Mutating a minibinder against a JAB domain-containing protein

The starting design was a 70-residue minibinder, and its target was a JAB domain-containing protein from a Saprospiraceae bacterium. All structures and binding outcomes described here were computed, not measured.

Target sequence: MNDYKKNVLPEITLKYKSGEFQKISIKDSSEAADLFRKFYDADLIEYREEFLLLLLNRANKTLGYVKVSTGGITGTVADPRIMLTTALISGACSIMISHNHPSGSLYPSNQDIELTKRIAAGAALIDIKLMDHIIITPDSYYSFADHGQL

Starting design: MSRSPLRLRERPDGTVELIRGDRVIPVPPGSYEALAEILEALADYLPEEARRHFRDMAARLRRAAARARS

Structure prediction before any mutation:
Amino acid sequence: MNDYKKNVLPEITLKYKSGEFQKISIKDSSEAADLFRKFYDADLIEYREEFLLLLLNRANKTLGYVKVSTGGITGTVADPRIMLTTALISGACSIMISHNHPSGSLYPSNQDIELTKRIAAGAALIDIKLMDHIIITPDSYYSFADHGQL
Amino acid sequence: MSRSPLRLRERPDGTVELIRGDRVIPVPPGSYEALAEILEALADYLPEEARRHFRDMAARLRRAAARARS
């Protein structure tokens, strides 16, 4: 699929990165955070906020990941529609999401909490489980699942 | 058509099930409109074949929601 020619359509890039990050088993939030940290640009993690989607199969192994964007819209970086369509097309049974806080603030904002609830509810309606939302800071991470916030 | 990531099945009693591969998930009637909204919103982000199917499923769910209210 060519994703370079759309400028007025709601089409998204439905690719996900593959290779060394496929078929990985994730046992806990610490392993998820370690994996997500590899997806971020180490030179930019302190300077630019990015939102990532990790796709998992029924065996809880990774299918790939995607850096999420709204395709020319200057709104939120984390569009649930992009995440859910990507999950459906990939055949993912569950997903994890992550974003970084360049400032180093570890805790979720109210917007993070509301977005997480919307994604989890939307995913559940189409039989996809949001397994966790991992906030990455330069030196640490925060897991929504570990804090009972899913 | 048979390769769609999602399908709907309407039961004789008027309730709706979501079919995803070999999984059959009953849709609570209170969720029919919410699911329709999601399917419609997702349709624009899907390849053309799946797009038409998602819009059809959303319309069917909205009709089922209307019947459940009457």

The binder lay across a largely hydrophobic surface on two target helices. Its A41, L42, Y45 and L46 covered the stretch from target R81 to I89, with Y45 hydrogen bonding to target D79 and R81. Binder P5, L6 and F54 gathered around target L88. On the other target helix, binder L35 and I38 rested against L125, while binder L6 and L18 met I126.

Beside this surface, the binder reached the target's loops. Binder R20 hydrogen bonded to the backbone of target A92 and D127 and leaned on I128. Target D127 also formed salt bridges with binder R20 and R23 and touched binder I25. Target R58 paired with binder D22 and lay near the like charge of binder R23.

Each trial was made on, and compared with, the best design so far, called the working design.

Trial 1. The change was A34F, in the binder's first helix, and the computed verdict was strongly destabilizing for binding. Alanine had only grazed target L125, whereas phenylalanine lay against both A121 and L125. Elsewhere, binder P5 lost its contact with target L88. The ring may have been too bulky to fit without disturbing the rest of the interface.

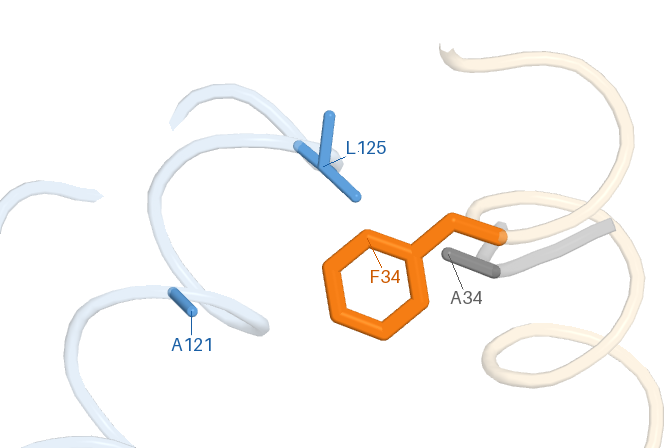
A34F is shown beside target A121 and L125, with the old side chain in gray, the new one in orange and target residues in blue. Here and below, any dashes link polar atoms that lie close in one sampled model; the description keeps to bonds found in a majority of the models.

Trial 2. The predicted effect of P5L on binding was favorable. Proline in this binder loop had rested on target L88, while leucine lightly brushed L88 and I89. Binder R20 lost its salt bridge to target D127, and binder L42 lost contact with target T85, so the contacts did not readily explain the gain. P5L was carried into the working design.

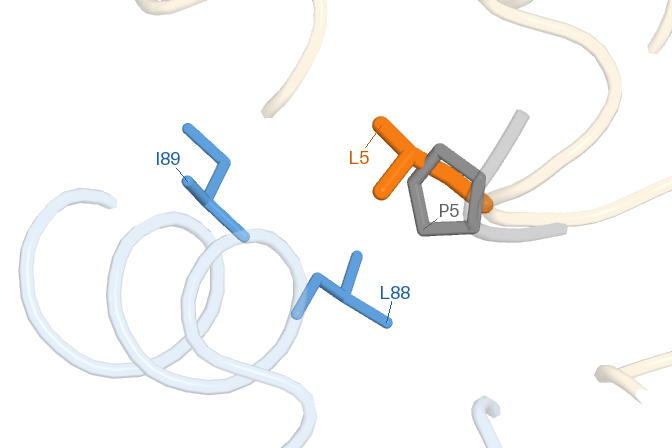
P5L is shown with target L88 and I89.

Trial 3. The expected effect of Y45K was much weaker binding. Lysine in the first helix formed a salt bridge with target D79, but gave up tyrosine's hydrogen bonds and its contact with target T85, and placed a positive charge near target R81. The binder shifted, its D44 pairing with target R81 and its L42 meeting target T85. These gains apparently could not replace an uncharged ring able both to pack and to hydrogen bond.

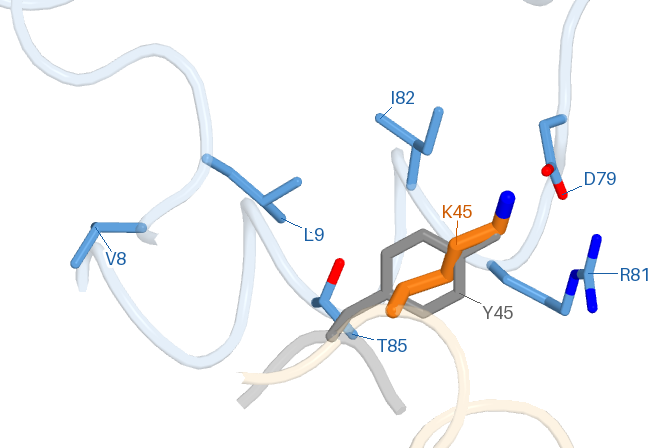
Y45K is shown with target D79, R81, I82 and T85.

Trial 4. Under R20A, modelled binding to the target was far worse. From the binder's second strand, arginine had hydrogen bonded to the backbone of target A92 and D127 and lain against D127 and I128. The variant could not be placed reliably on the target, suggesting that those bonds, which a methyl side chain cannot make, anchored the binder.

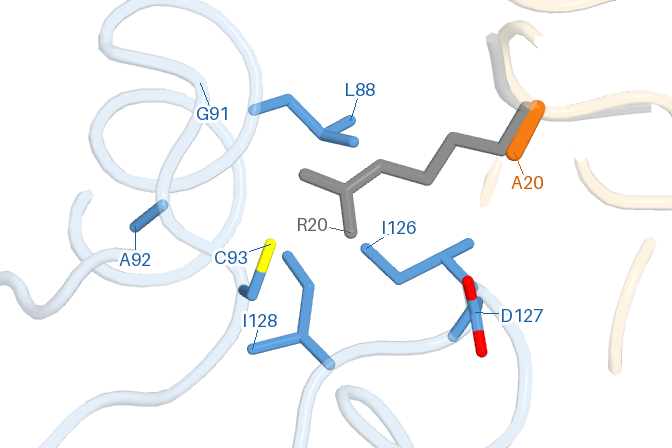
R20A is overlaid on the earlier design's pose, near target A92, D127 and I128.

Trial 5. R20T with L35N was predicted to be highly unfavorable for binding. No dependable bound arrangement emerged. Threonine was probably too short to reach the target backbone as arginine had, and asparagine put a polar amide where leucine had met target L125. Their shares of the loss could not be separated.

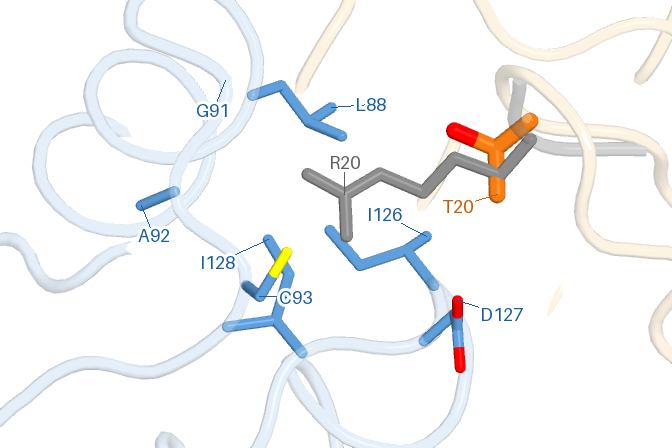
R20T is overlaid on the earlier design's pose, near target A92, D127 and I128.

Trial 6. The variant carrying L42E and R62A was computed to be a far weaker binder than the working design. Its position on the target was uncertain. Binder L42 had sat against target R81 and L84, while R62, in the binder's second helix, had made no lasting contact. Burying a carboxylate was the more plausible cause, although neither mutation was tested alone.

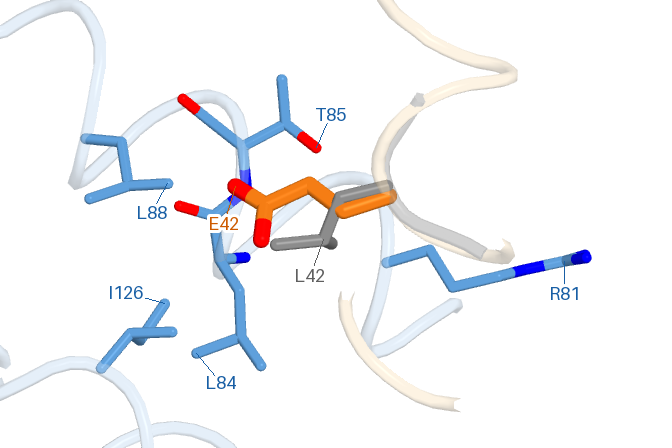
L42E is superimposed on the earlier design's pose, beside target R81, L84 and T85.

Trial 7. The changes were L6I and R20Q, and the predicted verdict was strongly destabilizing for binding. The variant had no reliable placement. Glutamine can hydrogen bond, but lacks the reach and charge that arginine had brought to target A92 and D127. Isoleucine may also have fitted target L88 and I126 less well than leucine.

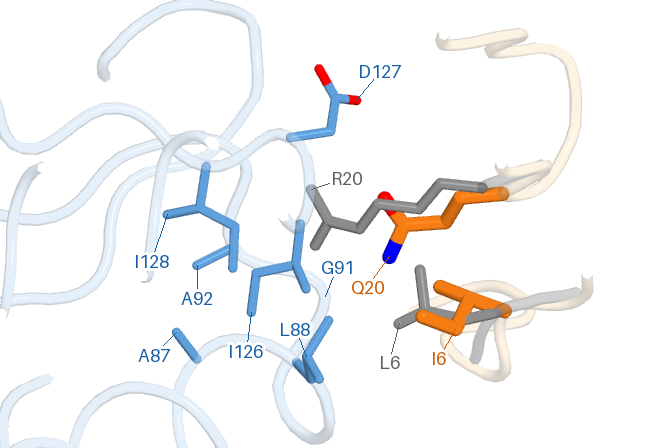
R20Q and L6I are overlaid on the earlier design's pose, with target L88, A92, I126 and D127.

Trial 8. The modelled effect of L18I on binding was detrimental. Leucine in the second strand had packed against target I126, whereas isoleucine only skimmed L125 and I126. Binder L6 also lost target L88, although binder L42 regained target T85. Moving the side chain's branch closer to the backbone seemed to loosen the fit, even with size unchanged.

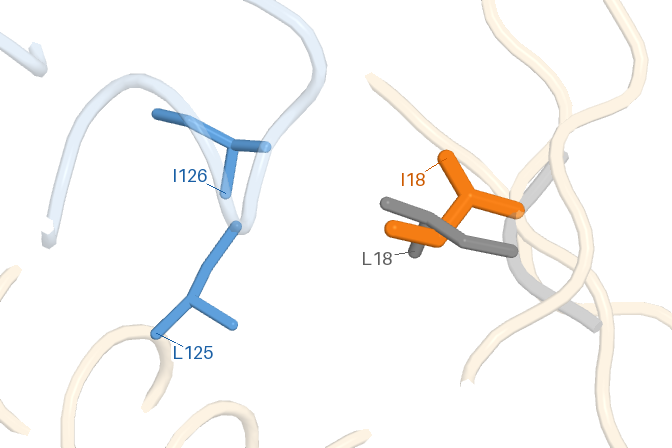
L18I is shown with target L125 and I126.

Trial 9. The expected effect of R23Q was weaker binding. Arginine in the third strand had formed a salt bridge with target D127, while glutamine made only a glancing contact with target R58. The bridge between binder D22 and target R58 disappeared too, so lost charge pairing was a reasonable explanation.

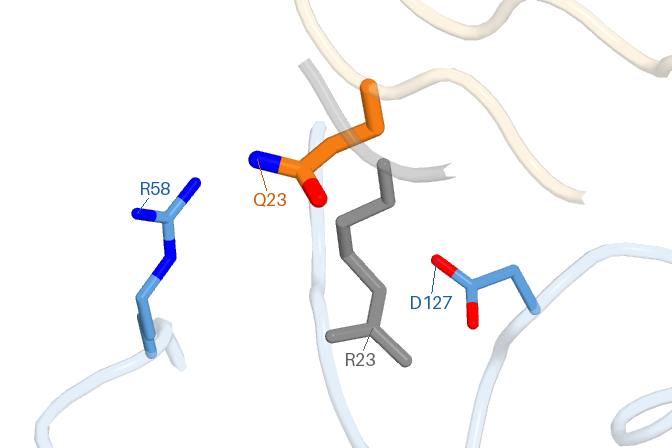
R23Q is shown with target R58 and D127.

Trial 10. Under L42F, predicted binding was far worse. Leucine had contacted target R81 and L84, whereas phenylalanine kept L84 and reached L88 and I126. Meanwhile, binder L6, R23 and L46 lost their packing against target I126, D127 and T85, respectively. The larger ring probably made its contacts at the expense of other residues.

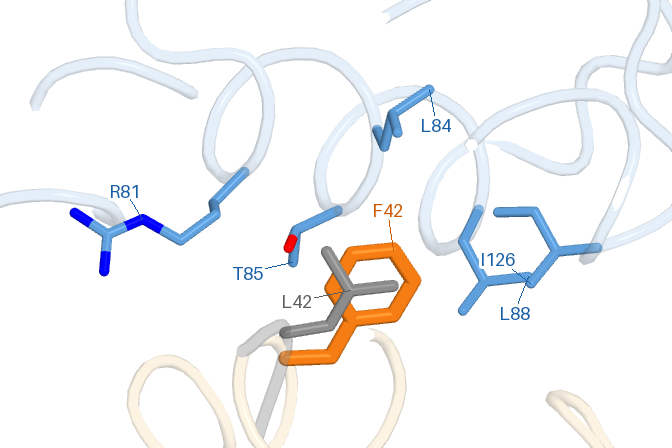
L42F is shown among target R81, L84, T85, L88 and I126.

Trial 11. R20H with I25Y was computed to be very unfavorable for binding. Both original residues had touched target D127, and the variant gave no trustworthy bound structure. Histidine probably could not reproduce arginine's long reach to the target backbone, while the effect of tyrosine on the third strand remained unresolved.

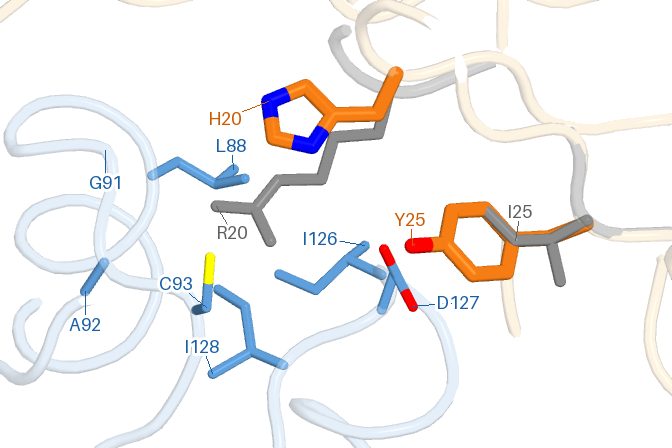
R20H and I25Y are superimposed on the earlier design's pose, near target A92, D127 and I128.

Trial 12. The L35K variant was predicted to be a much weaker binder than the working design. Leucine had made a hydrophobic contact with target L125, and with lysine the binder could not be positioned with confidence. This single mutation suggested that the site needed a nonpolar side chain, whether to cover the target or to support the binder's own fold.

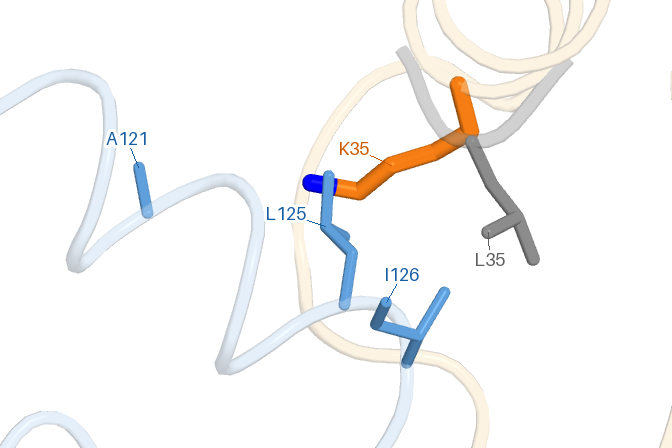
L35K is overlaid on the earlier design's pose, beside target A121, L125 and I126.

Trial 13. The changes were A34M and A41L, both in the first helix, and the computed verdict was destabilizing for binding. Methionine met target L125 more fully than alanine had, and leucine kept the contact with target R81. Binder L42 gained target T85, but binder I38 lost target G122. Extra bulk at either site may have altered how the helix sat.

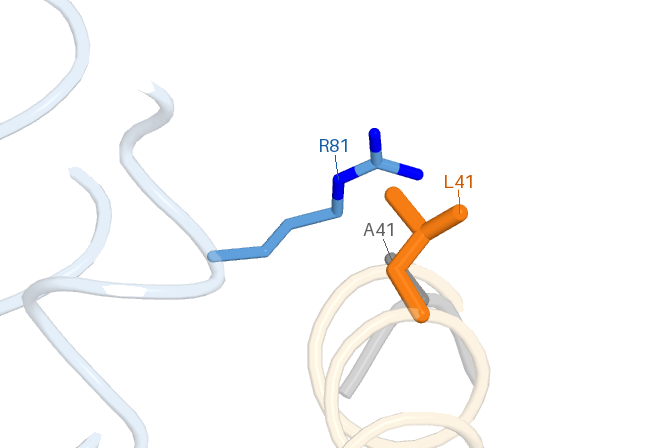
A41L is shown with target R81.

Trial 14. The predicted effect of I25R with I38L on binding was favorable. Arginine kept isoleucine's contact with target D127 and added a salt bridge to it. Leucine at 38 retained target G122 and also reached L125, while binder L42 regained target T85. Better charge pairing, closer packing or both could have been responsible. Both mutations joined P5L in the working design.

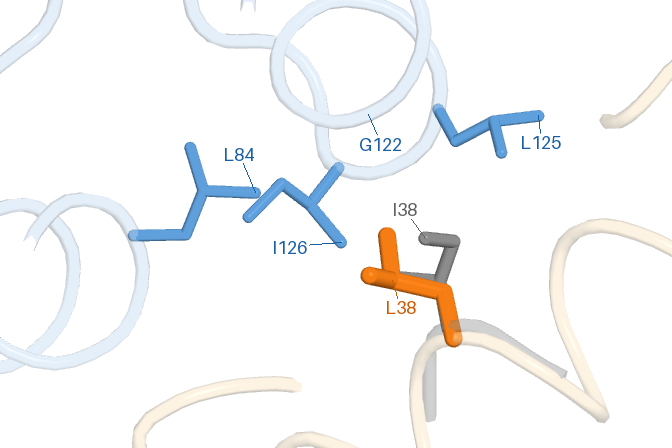
I38L is shown with target L84, G122, L125 and I126.

Trial 15. The expected effect of L39Y was much weaker binding. Leucine in the first helix had scarcely reached target I126, whereas tyrosine pressed against it. Binder M1 picked up target I89, but binder R20 lost a contact with target L88. These changes did not clearly account for so large a loss, though the ring may have crowded the binder's core.

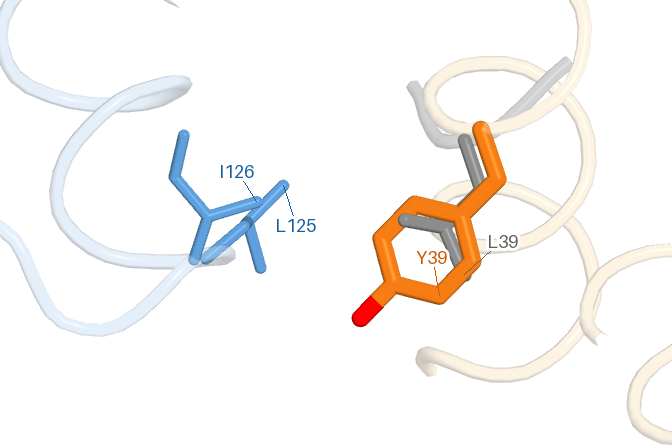
L39Y is shown with target L125 and I126.

Trial 16. Under L38Y with P47G, modelled binding was far worse. Tyrosine kept target G122 but exchanged L125 for L84, which binder L42 then no longer touched. Neither proline nor glycine at binder position 47 made a lasting target contact. The ring may have displaced its neighbor, or glycine may have made the loop too flexible.

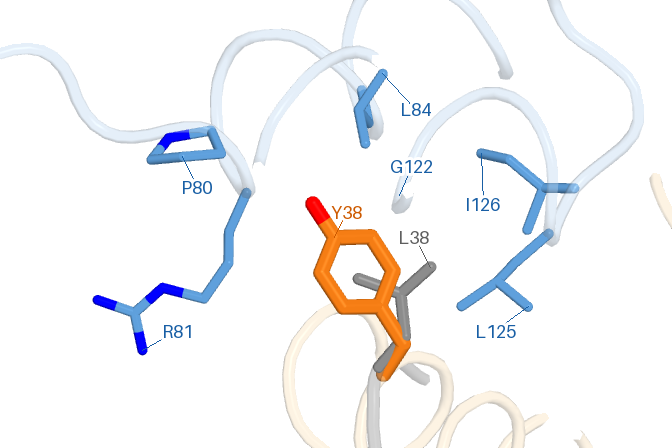
L38Y is shown with target L84, G122 and L125.

Trial 17. A34S was predicted to be roughly neutral for binding. In the working design, alanine now rested against target L125, and serine did the same. Alongside the phenylalanine and methionine trials, this suggested that small size mattered more here than polarity. The working design kept alanine.

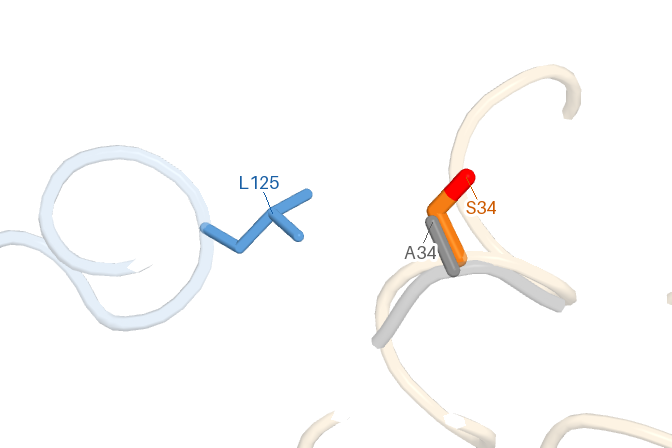
A34S is shown with target L125.

Trial 18. The variant carrying L42F and L46H was computed to be a weaker binder than the working design. Phenylalanine again left target R81 and reached L88 and I126. Histidine replaced leucine's packing against target T85 with a hydrogen bond and kept I89. Binder L5 gained target L88, but binder Y45 lost its hydrogen bond and packing with target R81 and picked up target L9. Disturbing that tyrosine may have outweighed the new contacts.

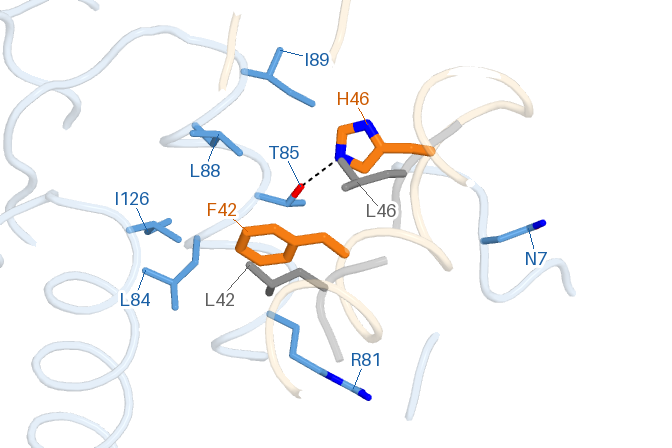
L42F and L46H are shown with target R81, L84, T85, L88, I89 and I126.

Trial 19. The changes were L35N and L39E, and the predicted verdict was strongly destabilizing for binding. Binder L35 had lain against target L125, and binder L39 had grazed target I126. With an amide and a carboxylate in their place, no convincing complex emerged, probably because this face of the helix needed to stay hydrophobic.

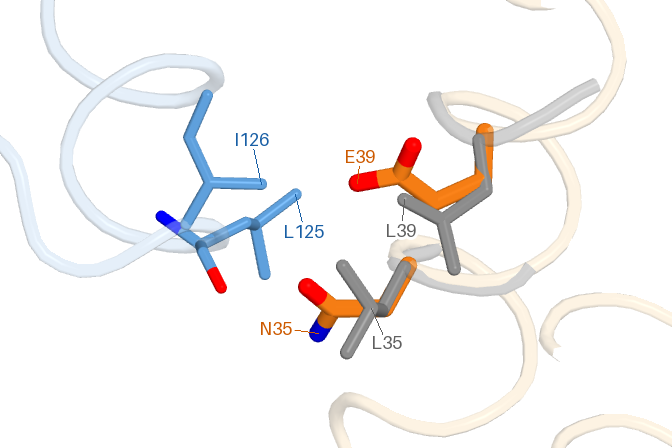
L39E and L35N are overlaid on the earlier design's pose, beside target L125 and I126.

The best design overall carried P5L, I25R and I38L. It was predicted to bind far better than the starting design, and its interface was modelled with confidence.

Final design: MSRSLLRLRERPDGTVELIRGDRVRPVPPGSYEALAELLEALADYLPEEARRHFRDMAARLRRAAARARS

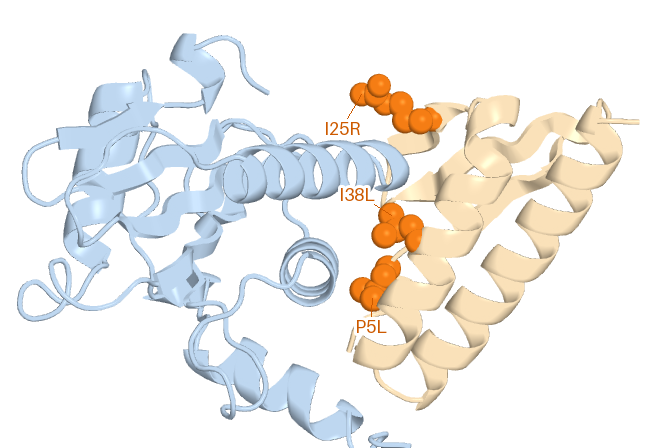
The whole final complex is shown with the target in pale blue, the binder in pale orange and the side chains changed by P5L, I25R and I38L as orange spheres.

Against the target's helices, the predictions favor a closely fitted hydrophobic face made mostly of leucine. Binder L6, L18, L35 and L38 covered the patch formed by target G122, L125 and I126. Binder L5, L6, L42, L46 and F54 covered target L84, T85, L88 and I89. Shape counted as well as hydrophobicity, since even isoleucine at binder position 18 fared worse. Next to target D79 and R81, the predictions favor tyrosine over lysine at binder position 45.

Against the target's loops, they favor arginine. Binder R20 bonded to the backbone of target A92 and D127, and every variant lacking it fared far worse. Binder R23 and R25 supplied salt bridges to target D127, although the gain with R25 was seen only together with L38. Binder D22 answered the positive charge of target R58.

The predictions also favor a small residue at binder position 34. They argue against polar or charged side chains at binder positions 35, 39 and 42, and against aromatic rings at 34, 38, 39 and 42, with the caution that several of these were tried only in pairs. Overall, they favor aliphatic side chains that fit the target's helices without displacing their neighbors, a tyrosine beside target D79 and R81, and long, positively charged side chains around target D127.